Target, a DUF5659 domain-containing protein from an uncultured bacterium: MKIITKDLFEASYLMSQGMQLQNVSGDNQTVLFQFEGAEELSVLKSKYEKGRAEANVRQFRNSMNYLKDILFSKLRKHKTEEYAWDADNRRF
Starting antibody Fv, VH and VL: VH: DVKLQESGGGSVKLGGSLKLSCVVSGFTFSDYDMSWVRQTPEKRLELVAVISESGGKTYYPDNVKGRFTISRDNAENTLYLQMSSLKSEDTALYYCARETSDSFNLGYWGQGTSVTVSS VL: DIQLTQSPASLAVSLGQRATISCRASQSVSLFNLDLMHWYQHKPGQPPKLLIKYVSNLESGVPARFSGSGSGTDFTLNIHPVEEEDTATYYCQHDYRFPLTFGGGTKLEIK

Co-folded model of the target and the binder:
């Protein structure tokens, strides 16, 4: 079973519950977090959608920080490589 | 403690030139992109220029492009802004600013240096 | 360029009440699931101070009475309860792409 989500809180919750982040995909606008698993993954998704998700605060924070680091790394690379920098001004 | 100190402001006539400096301390200057931001008499904040940590990349908005040159001397911990062909709309308080570590949100600012362009 | 429209241009709020400041972007400022919108406080005689980055993340040392919300193009800075020291002009700013632009500012006064 696969769950693909752009919801940082859902992805952090799943990770905090021991689900393995399988893949990170998407484009410049949207990053998608992919999890794979069996019935446990389906149960966790249902709890999250119904507002019944519970997590250890430290584990949730650590999972969220890990996922946020991926987002910020993409942003830093975009800033360095894909921002429309203008290198022509040294001669003026 | 991060410290940014601008200098070099003053009064200058239309079409004139002026060079601003910003001496920094309290951080490794060569690790950070730097910006000049100005506050107009109408209290608007405007980006003036950005320079990458090595000095290899720069950015200028269209209204100053070709007239202003941002540069840095990493050995002297100093950021510069060379302004030329000055116009009345260049009258402002000019701030030196450093990004926070994660993007171009400007976490550290100097006190500013005043530039007045008069006819 | 991305234009940021703040409203109101000024407001006066009684001590202990709520101040709400709006910032509207001319287009989305979202990249990689991050809304690249930030808030600054500017008091006379001082440099601007970064209060909030990425919509809702308070900078170190900023009181919890400051909060931010919004997504896409519509963003809000909230101050509750308002204190005398909050007299300042507040600016939103995006860094979605160059040029980085600021809102026109909102002057907050305490009655």
């Amino acid at each position: 079973m696969k769950i693909i989500t752009k919801d940082l809180f859902e992805a952090s919750y799943l990770m905090s519950q021991g689900m393995q982040l399988q893949n990170v995909s998407g484009d410049n606008q949207t990053v998608l977090f992919q999890f794979e698993g069996a019935e446990e993954l389906s149960v966790l998704k249902s709890k999250y959608e119904k507002g019944r998700a519970e997590a250890n605060v430290r584990q949730f924070r650590n999972s969220m920080n890990y996922l946020k680091d991926i987002l910020f790394s993409k942003l830093r690379k975009h800033k360095t490589e894909e921002y429309a920098w203008d290198a022509d001004n040294r001669r003026f | 403690d991060v410290k940014l100190q601008e200098s070099g402001g003053g009064s200058v006539k239309l079409g004139g030139s002026l060079k601003l400096s910003c001496v920094v301390s309290g951080f490794t200057f060569s690790d950070y992109d730097m910006s000049w931001v100005r506050q107009t008499p109408e209290k608007r904040l405007e980006l003036v220029a950005v320079i990458s940590e090595s000095g290899g990349k720069t950015y200028y908005p269209d209204n100053v492009k070709g007239r202003f040159t941002i540069s840095r001397d990493n050995a002297e911990n100093t950021l510069y802004l060379q302004m030329s062909s000055l116009k009345s709309e260049d009258t402002a308080l000019y701030y030196c600013a450093r990004e926070t570590s994660d993007s171009f949100n400007l976490g550290y600012w100097g006190q500013g240096t005043s530039v007045t362009v008069s006819s | 360029d991305i234009q940021l429209t703040q409203s109101p241009a000024s407001l006066a709020v009684s001590l202990g009440q709520r101040a709400t400041i709006s910032c509207r972007a001319s287009q989305s400022v979202s990249l990689f699931n991050l809304d690249l919108m930030h808030w600054y406080q500017h008091k006379p005689g001082q440099p601007p101070k970064l209060l909030i980055k990425y919509v809702s993340n308070l900078e170190s040392g900023v009181p919890a009475r400051f909060s931010g919300s919004g997504s896409g193009t519509d963003f809000t800075l909230n101050i509750h309860p308002v204190e005398e020291e909050d007299t300042a002009t507040y600016y939103c700013q995006h860094d979605y792409r160059f040029p980085l632009t600021f809102g026109g500012g909102t002057k907050l006064e305490i009655k």

Residues were numbered sequentially along each chain. The site on the target joined three surfaces: a helix with a greasy stripe (L71, F72, L75) beside H78 and K79; a strand and loop carrying N28, Q29, V31 and F33; and a loop with Y83, W85 and D86. In the starting design, VL covered most of the helix and strand. VL F32 reached N28, V31, K74, L75 and H78, while VL L34, L36 and Y54 sat on the greasy stripe. VH mostly held the last loop: V50, S52 and K57 lay against W85, T58 paired with D86 through the backbone, and F104 filled the space among K79, Y83 and W85. VH D33 and E99 both formed salt bridges with K79.

Nothing was tested at the bench: the structures were computed, and so was every call of better or worse. Each design was compared with the best one so far, the parent.

The first design changed VH I to Y at position 51, in CDR-H2. Predicted affinity went down sharply, so the parent stayed. I51 had made only slight contact with target W85, and the variant gave no pose reliable enough to read. The larger, polar-tipped Y probably did not fit in a spot that held a compact greasy residue.

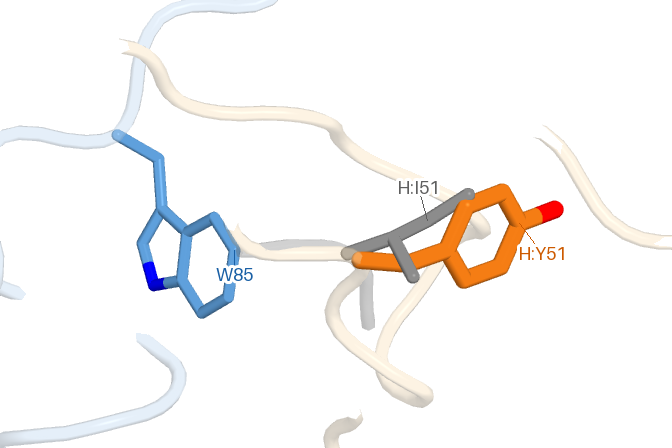
VH I51Y near target W85, laid onto the earlier pose, with the old side chain in gray, the new one in orange and the target in blue. Dashes in these pictures mark polar contacts in a single prediction; the description keeps to bonds found in a majority of the models.

Next came S to D at position 30 of VL, in CDR-L1. With this mutation, the target was predicted to find a far looser partner, and the parent was kept. S30 had only grazed target Q29. No trustworthy pose came out for D30, but the likely problem was the new negative charge, which had no evident positive partner there.

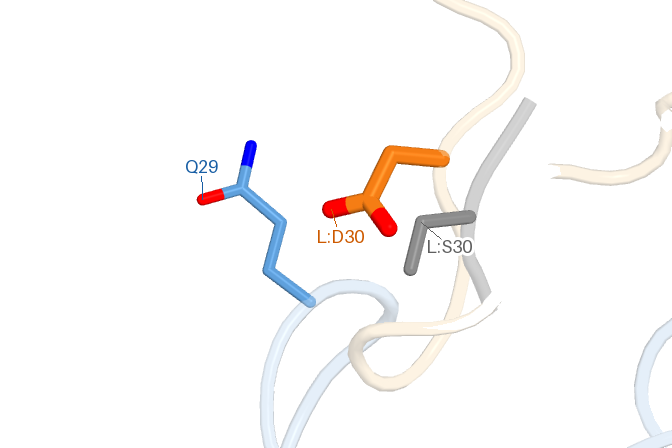
VL S30D beside target Q29.

The third design put V in place of S at VH position 52, also in CDR-H2. Under this mutation, binding was predicted to be much worse, and it was not carried forward. S52 lay directly against target W85. The model did not settle on a dependable arrangement for V52; its extra bulk may have crowded that contact.

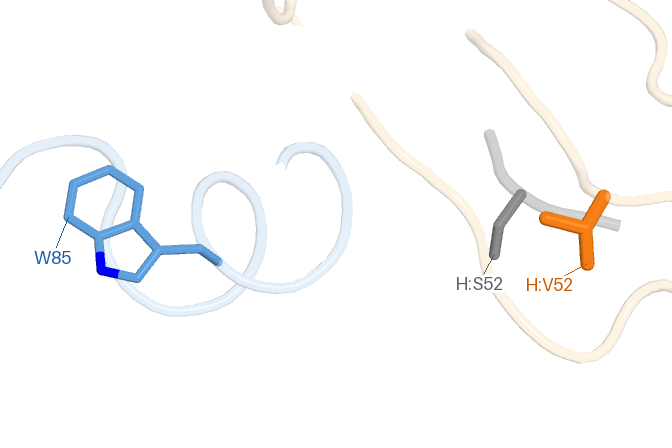
VH S52V against target W85.

VH position 51 was then tried again, this time as I to P. The variant was flagged as probably far looser than the parent, which remained in place. The original I51 touched W85 only lightly, and once more the new pose could not be relied on. P restricts the backbone, which may have disturbed the neighboring CDR-H2 residues that do hold W85.

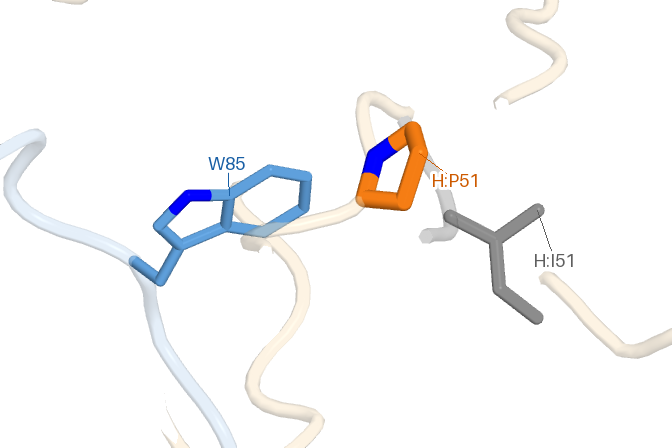
VH I51P near target W85, laid onto the earlier pose.

Another design paired two VH mutations, Y to V at position 59 and F to R at position 104. Together they were predicted to hurt binding badly, and neither was kept. Y59 had brushed A84, W85 and D86, whereas F104 was packed among K79, Y83 and W85. The variant's contacts were too uncertain to interpret. A positive R close to the target's positive K79 was a plausible fault, but the pair was never separated.

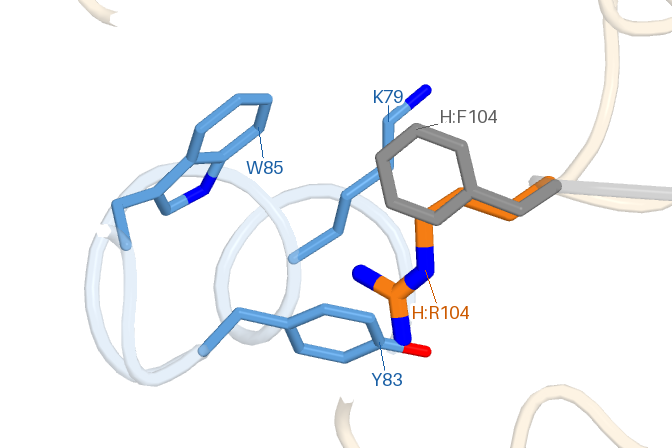
VH F104R among target K79, Y83 and W85, laid onto the earlier pose.

K to S at VH position 57 followed. Predicted affinity went down by a wide margin, leaving the parent unchanged. K57 had lain along target W85 and hydrogen-bonded through its side chain to the backbone of T80. The modelled S57 interface was not dependable, though S is probably too short to do both jobs.

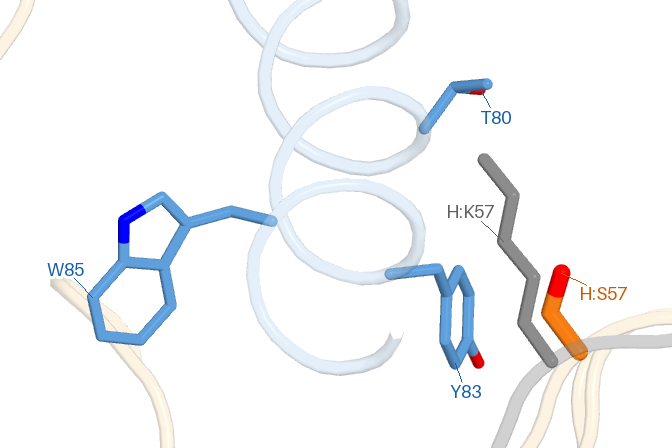
VH K57S near target T80, Y83 and W85.

VL position 30 came up again, now as S to F. With this mutation, the target was predicted to find a partner about as tight as before, so the parent stayed. Like S30, F30 touched the target only lightly, at Q29 and T30. The ring probably sat too far out to gain much, yet its size did no evident harm.

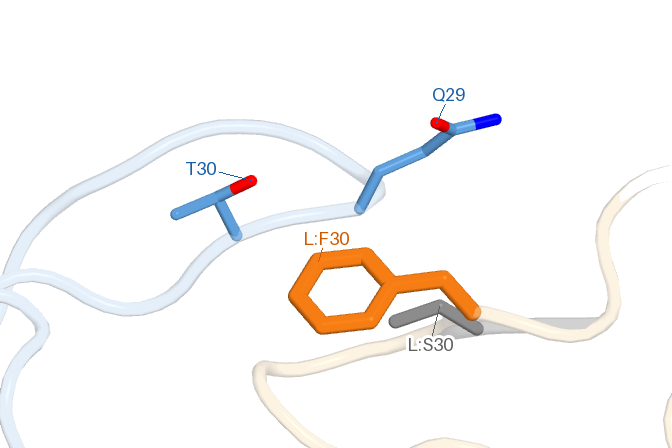
VL S30F near target Q29 and T30.

Two VL mutations were then combined, L to V at position 34 and R to W at position 97. Under the pair, binding was predicted to be far worse, and both were dropped. L34 had packed on L71 and F72 of the target helix, while R97 had just reached Y83. No firm pose was available for the new side chains. V is shorter than L and may have filled the greasy contact less well, but the share due to each mutation is unknown.

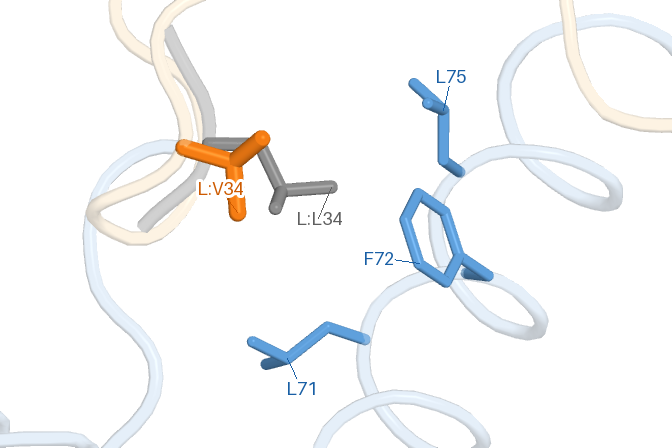
VL L34V at target L71, F72 and L75, laid onto the earlier pose.

The following design changed N to L at VL position 33, in CDR-L1. It was flagged as probably tighter than the parent and became the new parent. N33 had made backbone hydrogen bonds with target Q29, and its side chain had bonded to the backbone of V31. L33 gave these up and packed on V31, F33 and L71 instead. A greasy side chain probably suited those greasy neighbors better. Nearby, the backbone of VL S30 picked up a hydrogen bond to Q29, although VL F32 lost its own backbone pairing there.

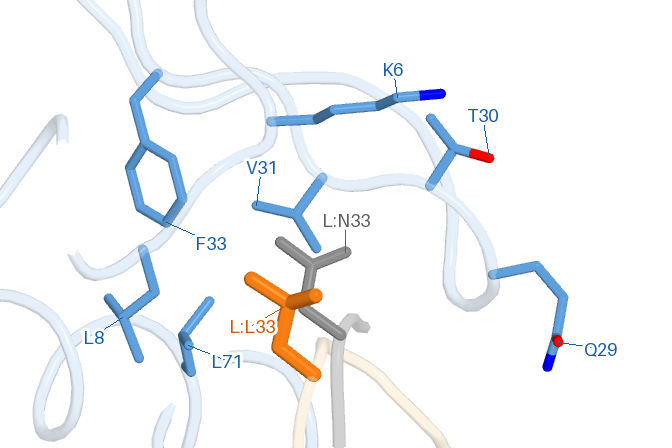
VL N33L around target K6, L8, Q29, T30, V31, F33 and L71.

On this new parent, VH D102 in CDR-H3 was changed to P. The mutation was predicted to be neutral for binding and was not adopted. D102 had been against target R76; P102 still touched R76 and added F72 and L75. VH S101 also gained a hydrogen bond to R76, and VH S103 reached L75. The added greasy contact may have been offset by losing a negative charge beside R76.

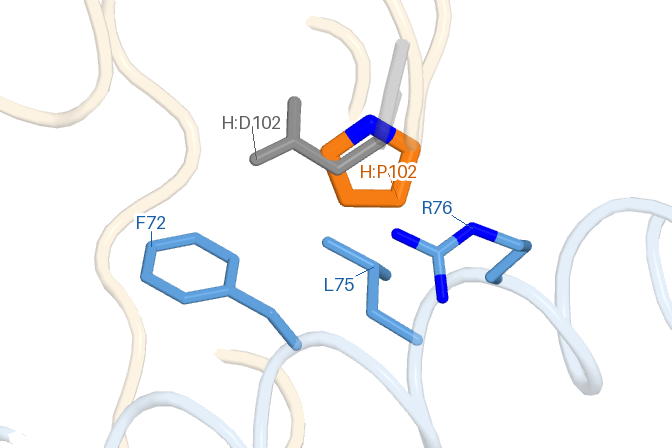
VH D102P near target F72, L75 and R76.

A further pair joined S to G at VH position 101 with F to L at VL position 32. Predicted affinity went down steeply, and the parent held. G101 touched R76 as faintly as S101 had. L32 kept its backbone pairing with N28 and its packing on V31, K74 and L75, but no longer packed on N28, L71 or H78. Hydrogen bonds from the backbones of VL S30 to Q29 and VL Y96 to Y83 also disappeared. Losing the flat ring of F32 probably mattered, though the two mutations were not tested apart.

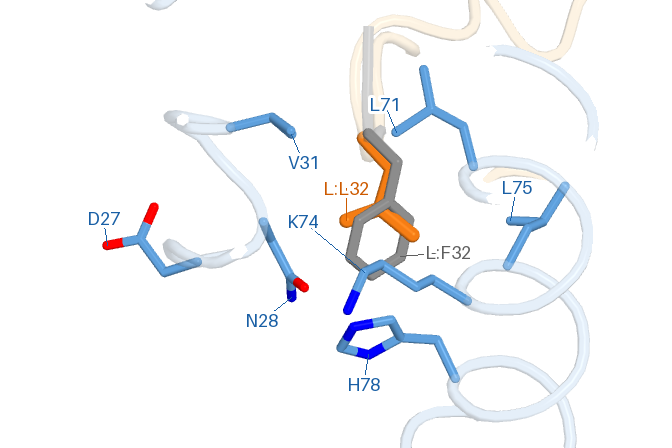
VL F32L near target D27, N28, V31, L71, K74, L75 and H78.

Y to D at VL position 54, in CDR-L2, was next. With this mutation, the target was predicted to find a much looser partner, so the parent went on unchanged. Y54 had packed on F72 and L75. The contacts of D54 could not be read with confidence, but a small charged group was probably a poor match for that greasy surface.

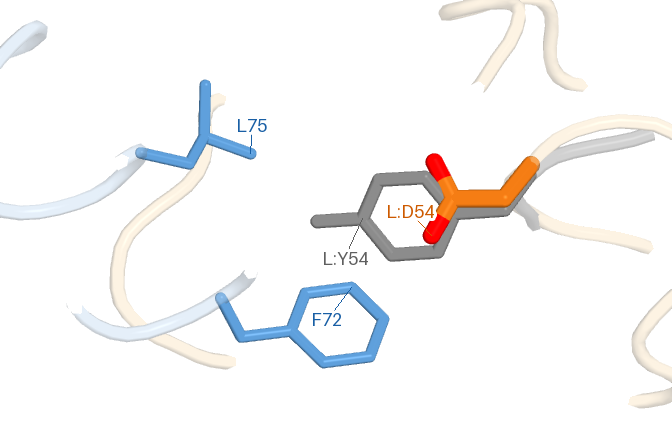
VL Y54D over target F72 and L75, laid onto the earlier pose.

Two VL mutations then came together, L to M at position 31 and F to Q at position 98. Under the pair, binding was predicted to be better, and both were carried forward in a new parent. M31 kept the contacts with N28 and L75 and added H78, perhaps because its side chain is longer and more flexible. Q98 stayed on Y83 but left W85. VL D95 gained a salt bridge with K79, while F32 lost its packing on V31 and L71, and Y96 its backbone bond to Y83. Which mutation helped remains open.

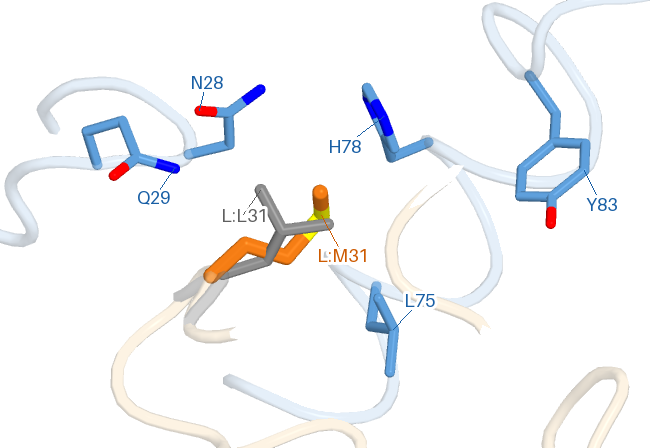
VL L31M near target N28, Q29, L75, H78 and Y83.

The next design changed VH D to N at position 33, in CDR-H1. It was flagged as probably tighter than the parent and took its place. By this stage D33 no longer held K79 and only skimmed W85, as N33 also did. The visible gains were elsewhere: the backbones of VH D102 and S103 now hydrogen-bonded to K79. Removing the charge may have let CDR-H3 settle, but the residue's own contacts do not explain the result.

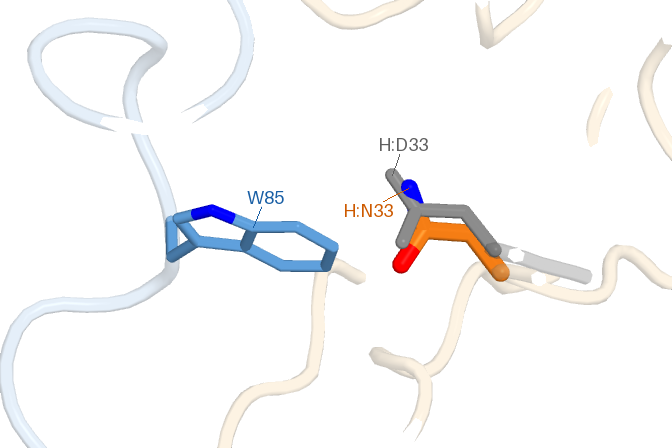
VH D33N near target W85.

VL position 54 was revisited with Y to V. This mutation was predicted to hurt binding, and it was left out. Y54 had packed on F72 and L75 and hydrogen-bonded to K79; V54 kept only F72. The whole pose shifted as well, and the backbone bonds of VH D102 to K79 and VL D95 to Y83 were lost. V is greasy but probably too small, and it has no polar group for K79.

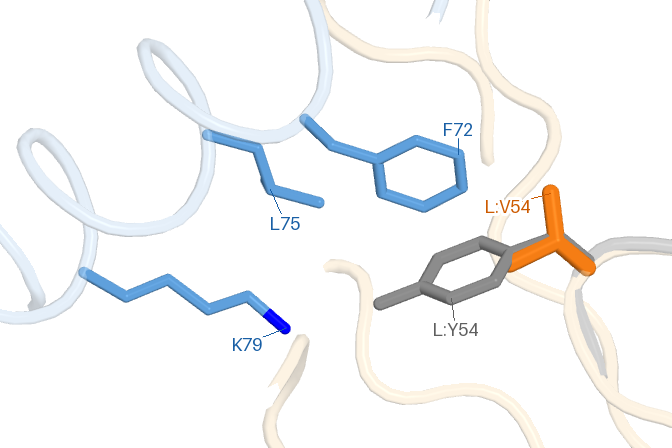
VL Y54V near target F72, L75 and K79.

In CDR-H3, E was changed to I at VH position 99. Predicted affinity went down, and the parent was retained. Neither E99 nor I99 had a lasting contact with the target in these models. The backbone bonds of VH D102 and S103 to K79 vanished, and one from VL D95 to K79 appeared. The effect was probably indirect, through the shape of the loop.

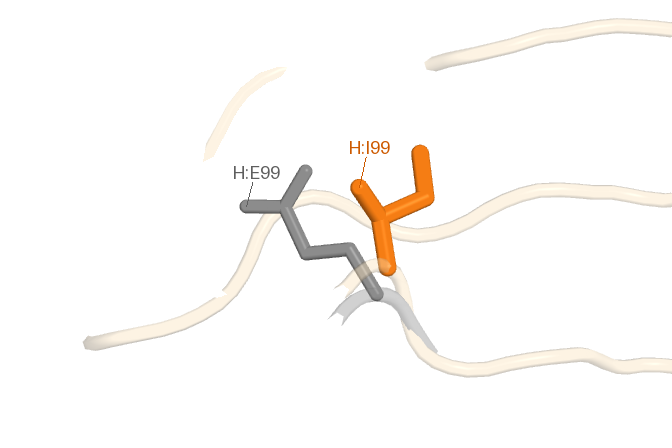
VH E99I, with no target residue close enough to be drawn.

A design with D to I at VL position 95 came after that. With this mutation, the target was predicted to find a far looser partner, and D95 stayed. D95 had formed a salt bridge with K79 and a backbone hydrogen bond to Y83. The replacement yielded no clear pose, but I carries no charge and could not have kept the salt bridge.

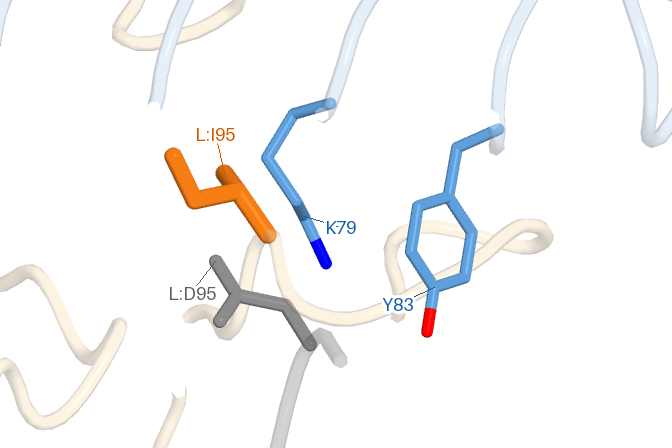
VL D95I near target K79 and Y83.

The last design returned to VL position 32, with F to Y. Under this mutation, binding was predicted to be essentially unaffected, and F32 was kept. Y32 held the same contacts with N28, K74, L75 and H78 and added L71. Both side chains have an aromatic ring, which probably explains why they were interchangeable.

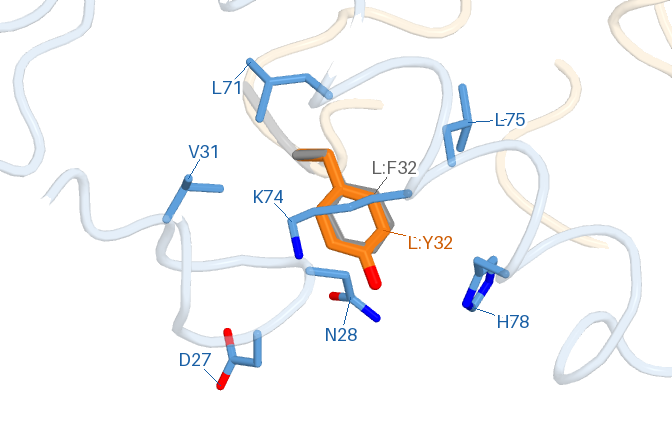
VL F32Y near target D27, N28, V31, L71, K74, L75 and H78.

The best design overall therefore carried VH D33N with VL L31M, N33L and F98Q, and was predicted to bind far better than the start: VH: DVKLQESGGGSVKLGGSLKLSCVVSGFTFSDYNMSWVRQTPEKRLELVAVISESGGKTYYPDNVKGRFTISRDNAENTLYLQMSSLKSEDTALYYCARETSDSFNLGYWGQGTSVTVSS VL: DIQLTQSPASLAVSLGQRATISCRASQSVSMFLLDLMHWYQHKPGQPPKLLIKYVSNLESGVPARFSGSGSGTDFTLNIHPVEEEDTATYYCQHDYRQPLTFGGGTKLEIK

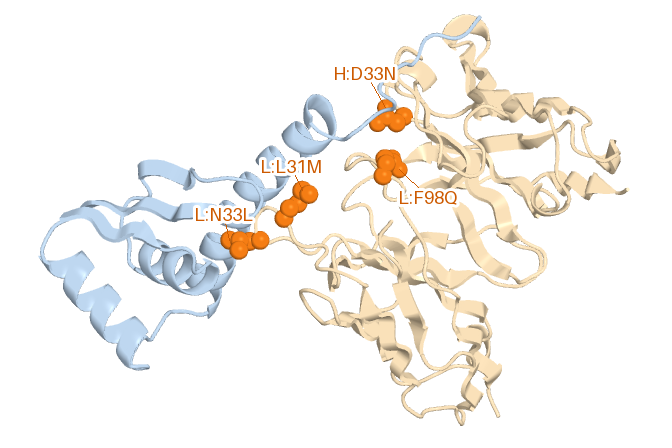
The whole final complex, target in pale blue and binder in pale orange, with the side chains that differ from the start shown as orange spheres.

Taken together, the predictions favored a greasy, well-filled VL surface against the target's helix and strand. VL position 33 did better with L than with N, facing V31, F33 and L71. Position 54 wanted Y: D was much worse and V was worse. Position 32 accepted F or Y, while L failed only alongside a VH mutation, so the need for a ring there is likely but not isolated. L34 is probably worth keeping, with the same caution, and M at position 31 is promising but was tested only with F98Q.

Around K79, the predictions favored a negative charge at VL D95. They also favored N over D at VH position 33 and E over I at VH position 99, though direct contacts explain neither preference. On the W85 side, VH S52 and K57 were best left alone, as was I51, which tolerated neither Y nor P despite its light contact. F104 looked important, but it was changed only together with Y59. At the edges, VH position 102 took P and VL position 30 took F without predicted gain or loss, whereas D at VL position 30 was costly. The main things to avoid were charge where the target is greasy, short side chains where a long or broad one fills the gap, and disruption of CDR-H2 beside W85.